The target is the phosphatase NudJ from Pseudomonadota.

Target sequence: MKIERERPYLAIYCIVRNGDKVLMLQRSNTGYADGKWSFPAGHVDEGESLTCAASRELKEETGLDLAQSDWIFRTIMHRRTADRRIIDVFMEATNWQGRPVNTEPYKCSALEFISPANASIELVDYITPVFHSLSENVVENYLEWGWGNNND

Starting nanobody, numbered sequentially along the chain: QVQLQESGGGLVQAGGSLRLSCAASGQTFSNYVFGWFRQAPGKEREFVALINLDPDNTYYADSVQGRFTISRDNAETTVYLQMNSLKPEDTAVYYCAAFKADPDDPSGDFKYWGQGTQVTVSS

Co-folded model of the target and the binder:
């Protein structure tokens, strides 16, 4: 008898700071959480490392060019939904230049630098603890979401 | 999964009209966001139009606004692109694309693509 192994999806989230603010995009026309704010993000493609995915997604969504060496680890979230498990990896840009632009306006209605202390921003729910932690010196590097004990 | 097949392309005179169809087969048509993209020779593929789960919720590239209309028919599991006032610069291969509206994958990246249909607008 073969034991089935967990096969979670893998997603990358790009944290880009400008002073005390963080680059955020407002979702539009995606069918999920439209109107809410999130980091630039996407799935890690087959055969792709996390830092490769971070650079690709940031370029695709904002036009910013970062090398794979320009990322540092911040947080992993183990997220459970009705249909699957996801590993969300949050990576922060250490050095970047240029001006971010909204390169996918059909699914992103705004791209802005927003303070992590902003209590009125409407966020995609599971990124909320990560976003607000960016205003503090203490960083939780492992989080769980949707497992019934923390924030269901 | 969903499979997509475009039809309705062809040769048309400038100022004319053409309607493209995208037949979708597979699971739950009503849970998918659909779009049309196009690619002219030597150019990058570009966004044309999108229709959300709610058929009244549509979005258009500036270059086609007011001339093209995207629609969907859930009973026929088909997406349409009505193209009016066609210009030579609309010449391209047109692709139907889709993604499932999915809280588990909020990227909104189009994952399913048809093989394309050629539209040629002659002057």
């Amino acid at each position: 008898m073969k034991i089935e192994r967990e096969r979670p999806y893998l997603a990358i989230y790009c944290i880009v700071r400008n002073g005390d603010k963080v680059l955020m995009l407002q979702r539009s026309n995606t069918g999920y959480a439209d109107g809410k704010w999130s980091f630039p993000a996407g799935h890690v493609d087959e055969g792709e490392s996390l830092t490769c995915a971070a650079s690709r997604e940031l370029k695709e969504e904002t036009g910013l060019d970062l090398a794979q060496s320009d990322w540092i680890f911040r947080t992993i979230m183990h997220r459970r939904t009705a249909d699957r498990r996801i590993i969300d990896v949050f990576m922060e840009a250490t050095n970047w230049q240029g001006r971010p632009v909204n390169t996918e306006p059909y699914k992103c209605s705004a791209l802005e630098f927003i303070s992590p202390a902003n209590a009125s921003i409407e966020l995609v729910d599971y990124i909320t603890p990560v976003f607000h932690s960016l205003s503090e010196n203490v960083v939780e590097n492992y989080l769980e979401w949707g497992w019934g004990n923390n924030n269901d | 999964q969903v499979q997509l097949q475009e039809s309705g392309g062809g040769l048309v005179q400038a100022g004319g009209s053409l309607r493209l169809s995208c037949a979708a087969s597979g699971q739950t048509f009503s849970n998918y966001v659909f779009g049309w993209f196009r690619q002219a020779p030597g150019k990058e593929r570009e966004f044309v139009a999108l229709i959300n789960l709610d058929p009244d919720n549509t979005y258009y590239a500036d270059s086609v606004q007011g001339r093209f209309t995207i629609s969907r028919d859930n009973a026929e599991t088909t997406v349409y692109l009505q193209m009016n006032s066609l210009k030579p610069e609309d010449t391209a291969v047109y692709y139907c694309a889709a993604f499932k509206a999915d809280p588990d994958d909020p990227s909104g990246d189009f994952k399913y693509w048809g093989q394309g249909t050629q539209v040629t607008v002659s002057s």

All structures and binding effects described here come from computation rather than experiment.

## Mutant 1: positions 59, 103 and 110

The first mutant changes the binder's tyrosine 59 to lysine, proline 103 to valine and phenylalanine 110 to threonine. Tyr59 rests against the target's Pro105 and Tyr106, Pro103 against its Tyr32, and Phe110 against its Tyr106.

Computed binding drops sharply, and no reliable complex emerges. Removing two aromatic neighbors of target Tyr106 is a plausible cause, though the three effects cannot be separated. The starting design remains the baseline.

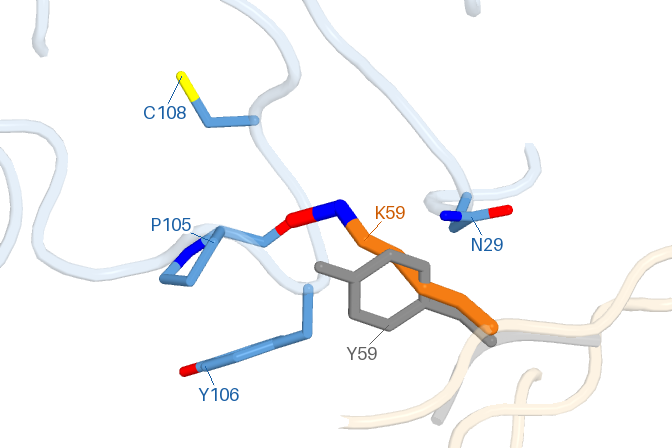
Tyrosine 59 to lysine near target Pro105 and Tyr106, with the old side chain gray, the new one orange and target residues blue. Dashes in these pictures mark polar contacts in a single prediction; the text follows the consensus of the predictions, so the two can differ.

## Mutant 2: position 50

This substitution takes leucine 50 to phenylalanine in the binder's CDR2 loop, where the leucine lies against target Asn29.

The mutant is predicted to bind much more weakly, and its placement is uncertain. A larger, rigid ring may not fit the space that leucine occupies.

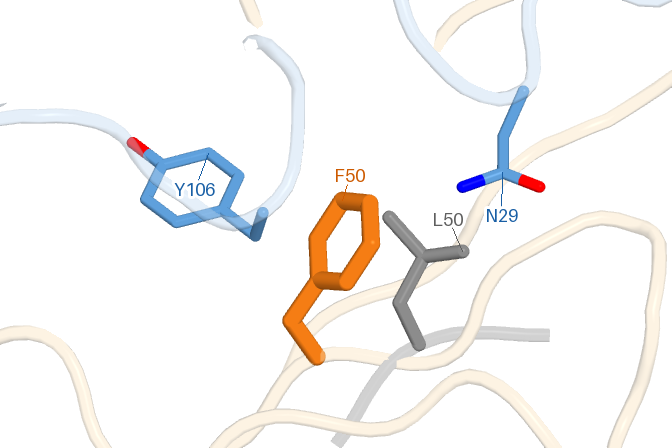
Leucine 50 to phenylalanine, with target Asn29 and Tyr106.

## Mutant 3: position 100

Changing lysine 100 to glutamate reverses a charge in the binder's CDR3 loop. The lysine has no lasting contact with the target.

Computed binding is essentially unchanged, so the baseline keeps lysine. Glutamate finds no partner either, which probably explains why the charge matters so little.

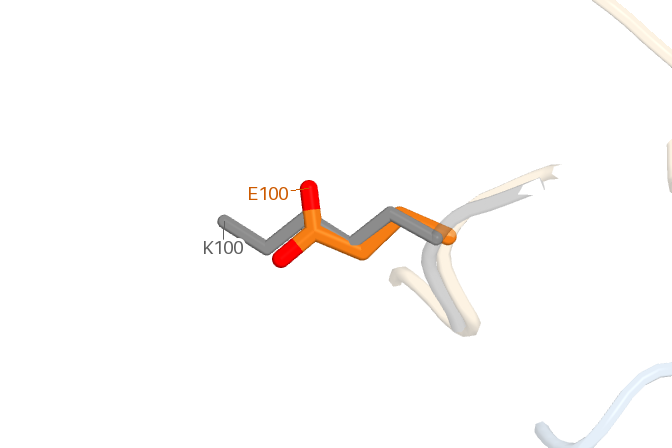
Lysine 100 to glutamate, with no target residue near enough to show.

## Mutant 4: positions 33, 99 and 103

Here the binder changes valine 33 to aspartate, phenylalanine 99 to threonine and proline 103 to valine. Val33 grazes the target's Asn29 and Thr30, Phe99 leans on its Thr30, and Pro103 meets its Tyr32.

This is expected to be a far weaker binder, with no dependable bound structure. Losing a ring and adding a charge near target Thr30 could spoil the fit, as could loosening the loop by removing proline.

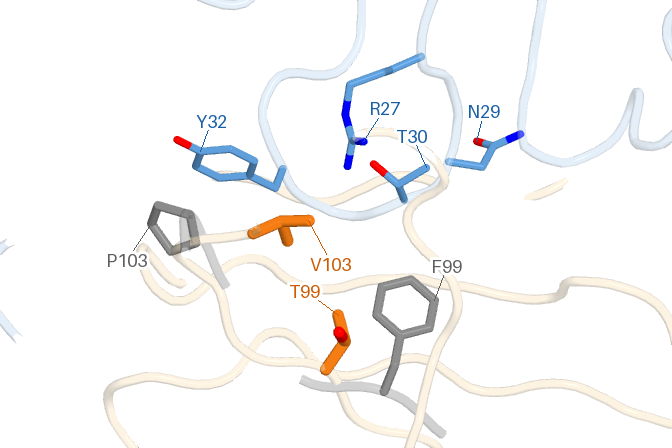
Proline 103 to valine and phenylalanine 99 to threonine, with target Arg27, Asn29, Thr30 and Tyr32.

## Mutant 5: position 102

Next comes aspartate 102 to glutamine. The binder's aspartate forms a salt bridge with target Arg84.

The mutant is predicted to bind more tightly and becomes the baseline. Glutamine holds Arg84 through a hydrogen bond instead. Nearby, binder Pro106 gains contact with target Gly42 and His43, while binder Asp105 stops resting against that histidine. Shedding one charge from this acidic loop may let it settle better, outweighing the lost salt bridge.

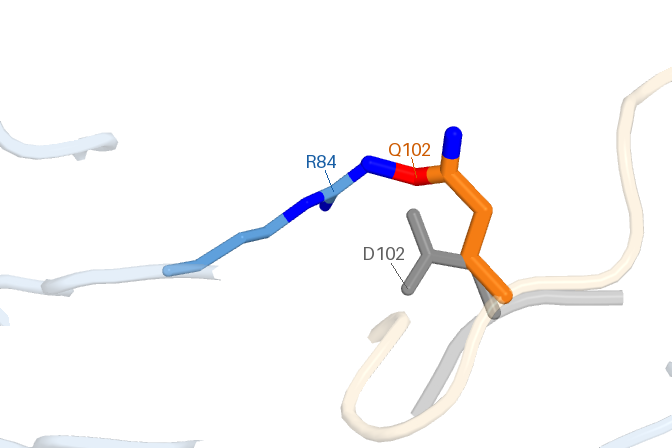
Aspartate 102 to glutamine, with target Arg84.

## Mutant 6: position 110

With Gln102 in place, the binder changes phenylalanine 110 to valine. The original ring sits against target Tyr106.

Computed binding falls steeply, and the nanobody cannot be placed with confidence. Valine is hydrophobic too, but probably lacks the reach and flat surface to replace the ring.

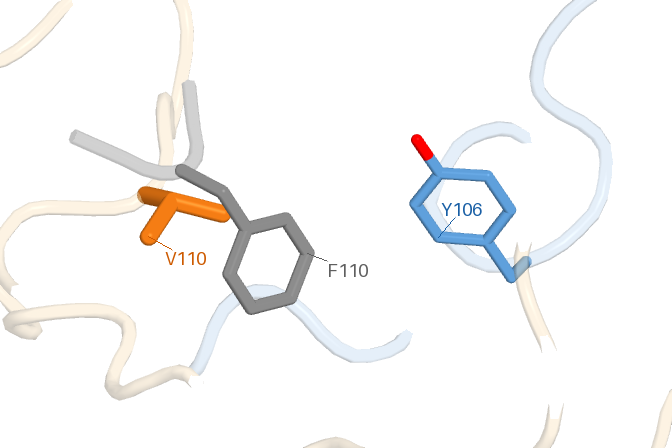
Phenylalanine 110 to valine, with target Tyr106.

## Mutant 7: position 104

This mutant converts the binder's aspartate 104 to leucine. On the target, the aspartate hydrogen-bonds to Thr81, forms a salt bridge with Arg84, and nestles against both and Ile86.

The result is expected to be a weaker binder. Leucine touches target Tyr9 instead, and that nonpolar contact apparently cannot repay the lost interactions.

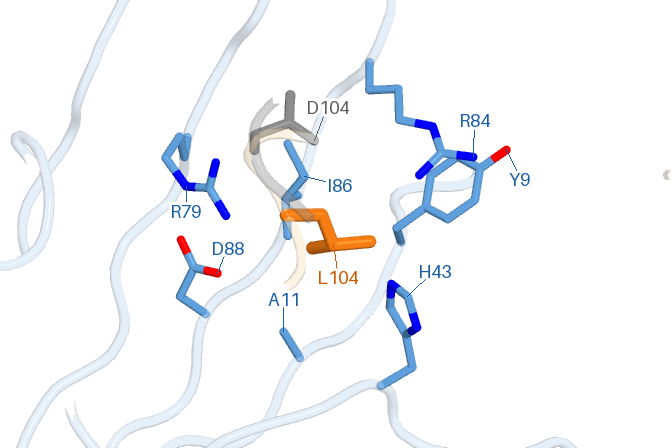
Aspartate 104 to leucine, with target residues including Tyr9, Arg84 and Ile86.

## Mutant 8: position 99

Changing phenylalanine 99 to histidine alters the binder ring that lies against target Thr30.

Computed binding goes up, and His99 joins Gln102 in the baseline. Histidine preserves the contact and adds a hydrogen bond to the Thr30 backbone. The likely advantage is that its ring offers both a flat surface and nitrogens that can engage a polar partner.

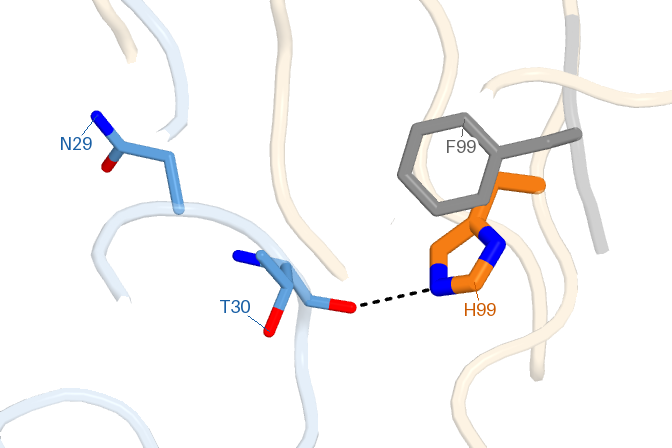
Phenylalanine 99 to histidine, with target Asn29 and Thr30.

## Mutant 9: position 103

Now the binder changes proline 103 to asparagine. The proline touches target Tyr32 and has a backbone hydrogen bond with target Arg79.

Predicted binding stays about level, and the baseline keeps proline. Asparagine still lies against Tyr32 and makes a backbone hydrogen bond there in place of the one to Arg79, seemingly an even trade.

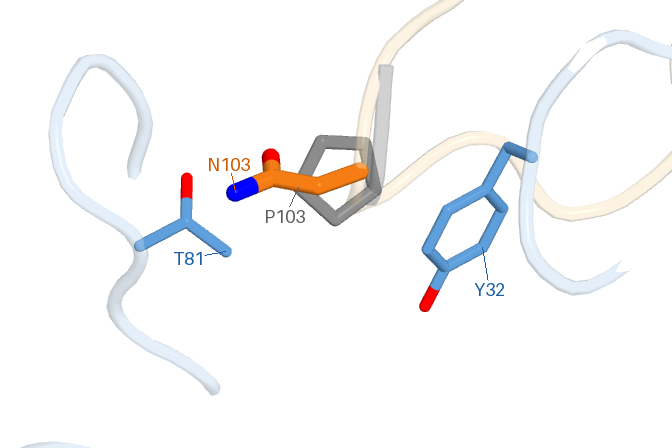
Proline 103 to asparagine, with target Tyr32 and Thr81.

## Mutant 10: positions 50, 100 and 105

The binder substitutions are leucine 50 to arginine, lysine 100 to tyrosine and aspartate 105 to asparagine. Leu50 contacts the target's Asn29 and Tyr106, Lys100 brushes its Asp83, and Asp105 has a backbone hydrogen bond with its Arg27.

This mutant is predicted to bind far more weakly and has no well-defined position on the target. A long, charged arginine may fit poorly at position 50, where phenylalanine also fares badly, but the other substitutions could contribute.

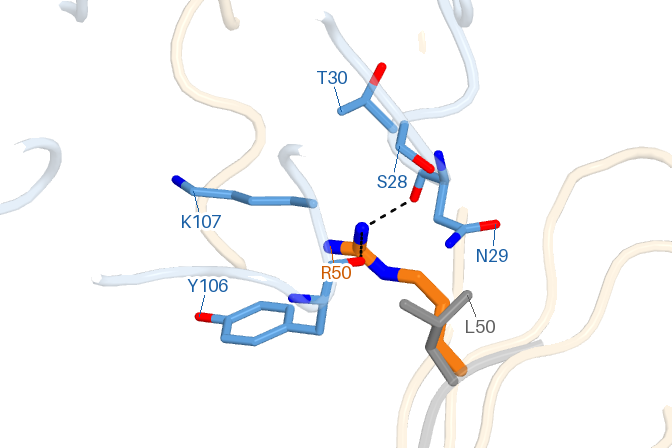
Leucine 50 to arginine, with target residues including Asn29 and Tyr106.

## Mutant 11: positions 102, 107 and 108

This mutant changes the binder's glutamine 102 to methionine, serine 107 to tyrosine and glycine 108 to glutamate. Ser107 has a backbone hydrogen bond with target Lys107. Gln102 now only skims the target's Tyr32, Asp83 and Arg84, and Gly108 its Arg27, Thr30 and Lys107.

Computed binding goes down a long way, despite new contacts. Tyr107 hydrogen-bonds to the target's Ser38 and meets its Tyr13, Ala41 and Gly42. Binder Glu108 and Asp105 form salt bridges with target Arg84, while Met102 stays peripheral.

However, the hydrogen bonds from binder positions 99, 103 and 107 to target Thr30, Arg79 and Lys107 disappear. Putting bulky residues in place of small ones may push the loop out of a better arrangement.

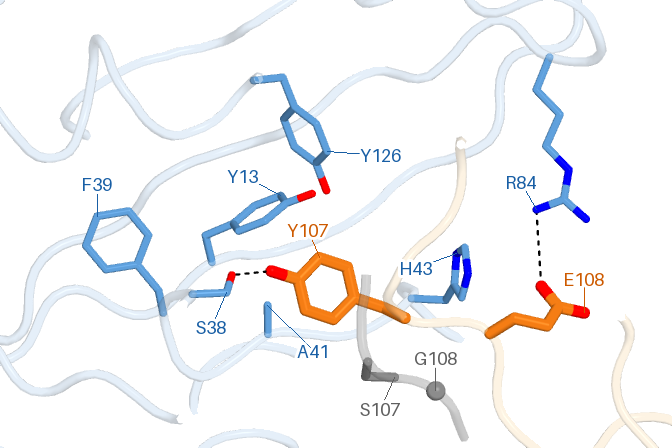
Serine 107 to tyrosine and glycine 108 to glutamate, with target residues including Tyr13, Ser38 and Arg84.

## Mutant 12: positions 59, 105 and 110

Here the binder changes tyrosine 59 to histidine, aspartate 105 to glycine and phenylalanine 110 to leucine. Tyr59 lies against the target's Pro105 and Tyr106, Asp105 has its backbone bond with target Arg27, and Phe110 now touches target Tyr106 only lightly.

A much weaker binder is expected, and there is no trustworthy complex to inspect. As in mutant 1, two large aromatic residues near target Tyr106 are replaced. Glycine may also make the loop too flexible.

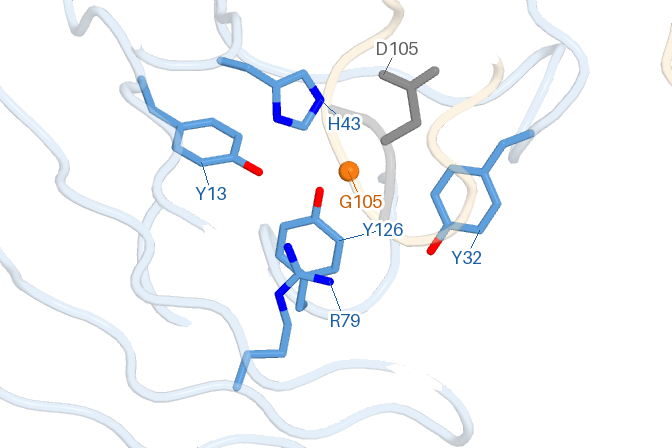
Aspartate 105 to glycine, with target residues including Tyr32, His43 and Arg79.

## Mutant 13: position 106

The binder substitution is proline 106 to serine. The proline tucks among the target's Ala11, Tyr13, Gly42 and His43, with a backbone hydrogen bond to its Arg27.

The mutant is predicted to bind more weakly. Serine retains only the Gly42 and His43 contacts. Binder His99 also loses its hydrogen bond to target Thr30, and binder Asp104 its contact with target Ile86. Proline's ring probably both fills this pocket and braces the loop.

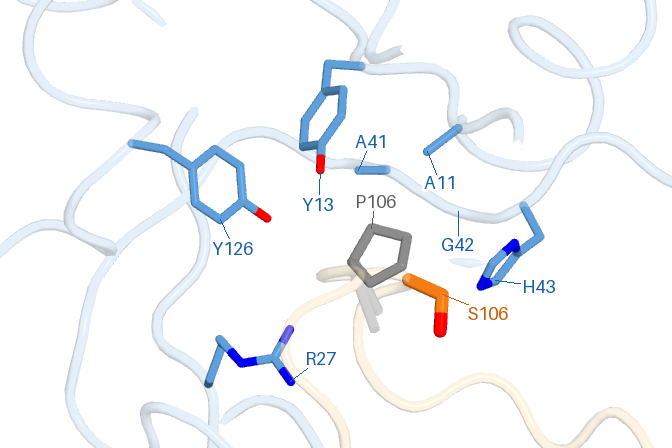
Proline 106 to serine, with target residues including Ala11, Tyr13, Gly42 and His43.

## Mutant 14: positions 57, 103 and 111

This mutant changes the binder's asparagine 57 to serine, proline 103 to asparagine and lysine 111 to aspartate. Asn57 grazes target Asn29, Pro103 engages target Tyr32 and Arg79, and Lys111 has no consistent partner.

Computed binding rises, and all three substitutions enter the baseline. Ser57 still only grazes Asn29, Asn103 has no persistent contact, and Asp111 just reaches target His43. These contacts do not explain the gain. Asn103 alone makes little difference in mutant 9, and no single substitution can take the credit.

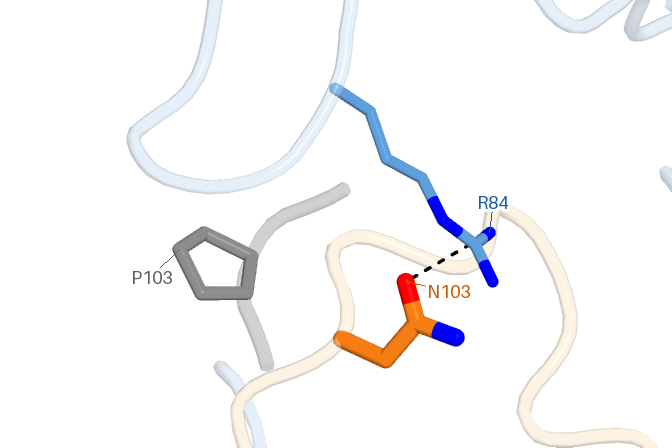
Proline 103 to asparagine near target Arg84, with the old binder superimposed on the new pose.

## Mutant 15: position 52

In CDR2, the binder changes asparagine 52 to lysine. The asparagine makes glancing contact with target Asn29, Gly31 and Asp34.

This is expected to be a much weaker binder. Lysine rests against Asn29 without forming a salt bridge to Asp34, and binder Leu50 gains contact with target Tyr106. The contacts offer no clear cause, although an unpaired charge at the interface could be costly.

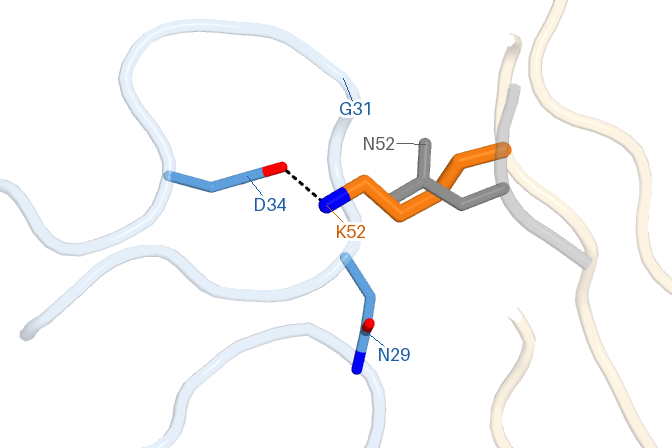
Asparagine 52 to lysine, with target Asn29, Gly31 and Asp34.

## The resulting design

The best design is mutant 14, which is predicted to bind far more tightly than the starting nanobody. It carries Ser57, His99, Gln102, Asn103 and Asp111, and its interface is modelled with confidence.

Final sequence: QVQLQESGGGLVQAGGSLRLSCAASGQTFSNYVFGWFRQAPGKEREFVALINLDPDSTYYADSVQGRFTISRDNAETTVYLQMNSLKPEDTAVYYCAAHKAQNDDPSGDFDYWGQGTQVTVSS

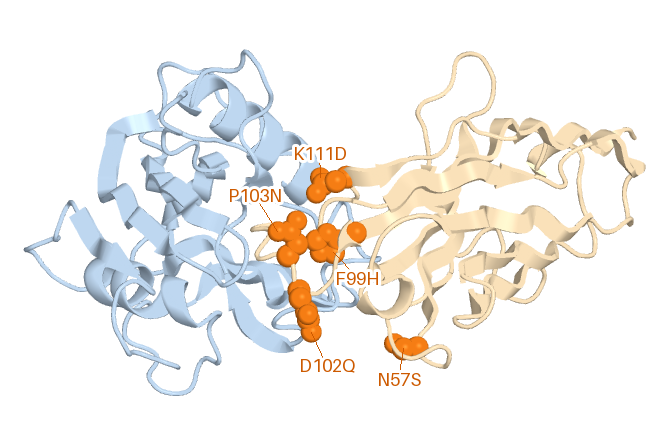
The whole final complex, with the target pale blue, the binder pale orange and side chains that differ from the start as orange spheres.

## What NudJ wants from a binder

The predictions favor aromatic side chains around target Tyr106, supplied by the binder's Phe37, Phe47 and Tyr59. They also favor keeping Phe110, although it is not a main contact in the final complex.

In CDR3, they favor a ring that can hydrogen-bond at position 99, aspartate over leucine at 104 beside target Thr81 and Ile86, and proline at 106 in the pocket by target Tyr13. Neutral glutamine is preferred to aspartate at 102. Backbone hydrogen bonds tie binder positions 105 to 107 to target Arg27 and Lys107, so the loop's shape probably matters as much as its side chains. Binder Asp109 pairs with target Lys107 but also sits near the target's Glu57, Glu61 and Glu104, a trade-off that remains untested.

The predictions argue against bulkier replacements for binder Leu50, lysine at 52 and, less certainly, large residues at 107 and 108. Overall, they favor preserving the aromatic patch and the fit of CDR3 over adding contacts that disturb them.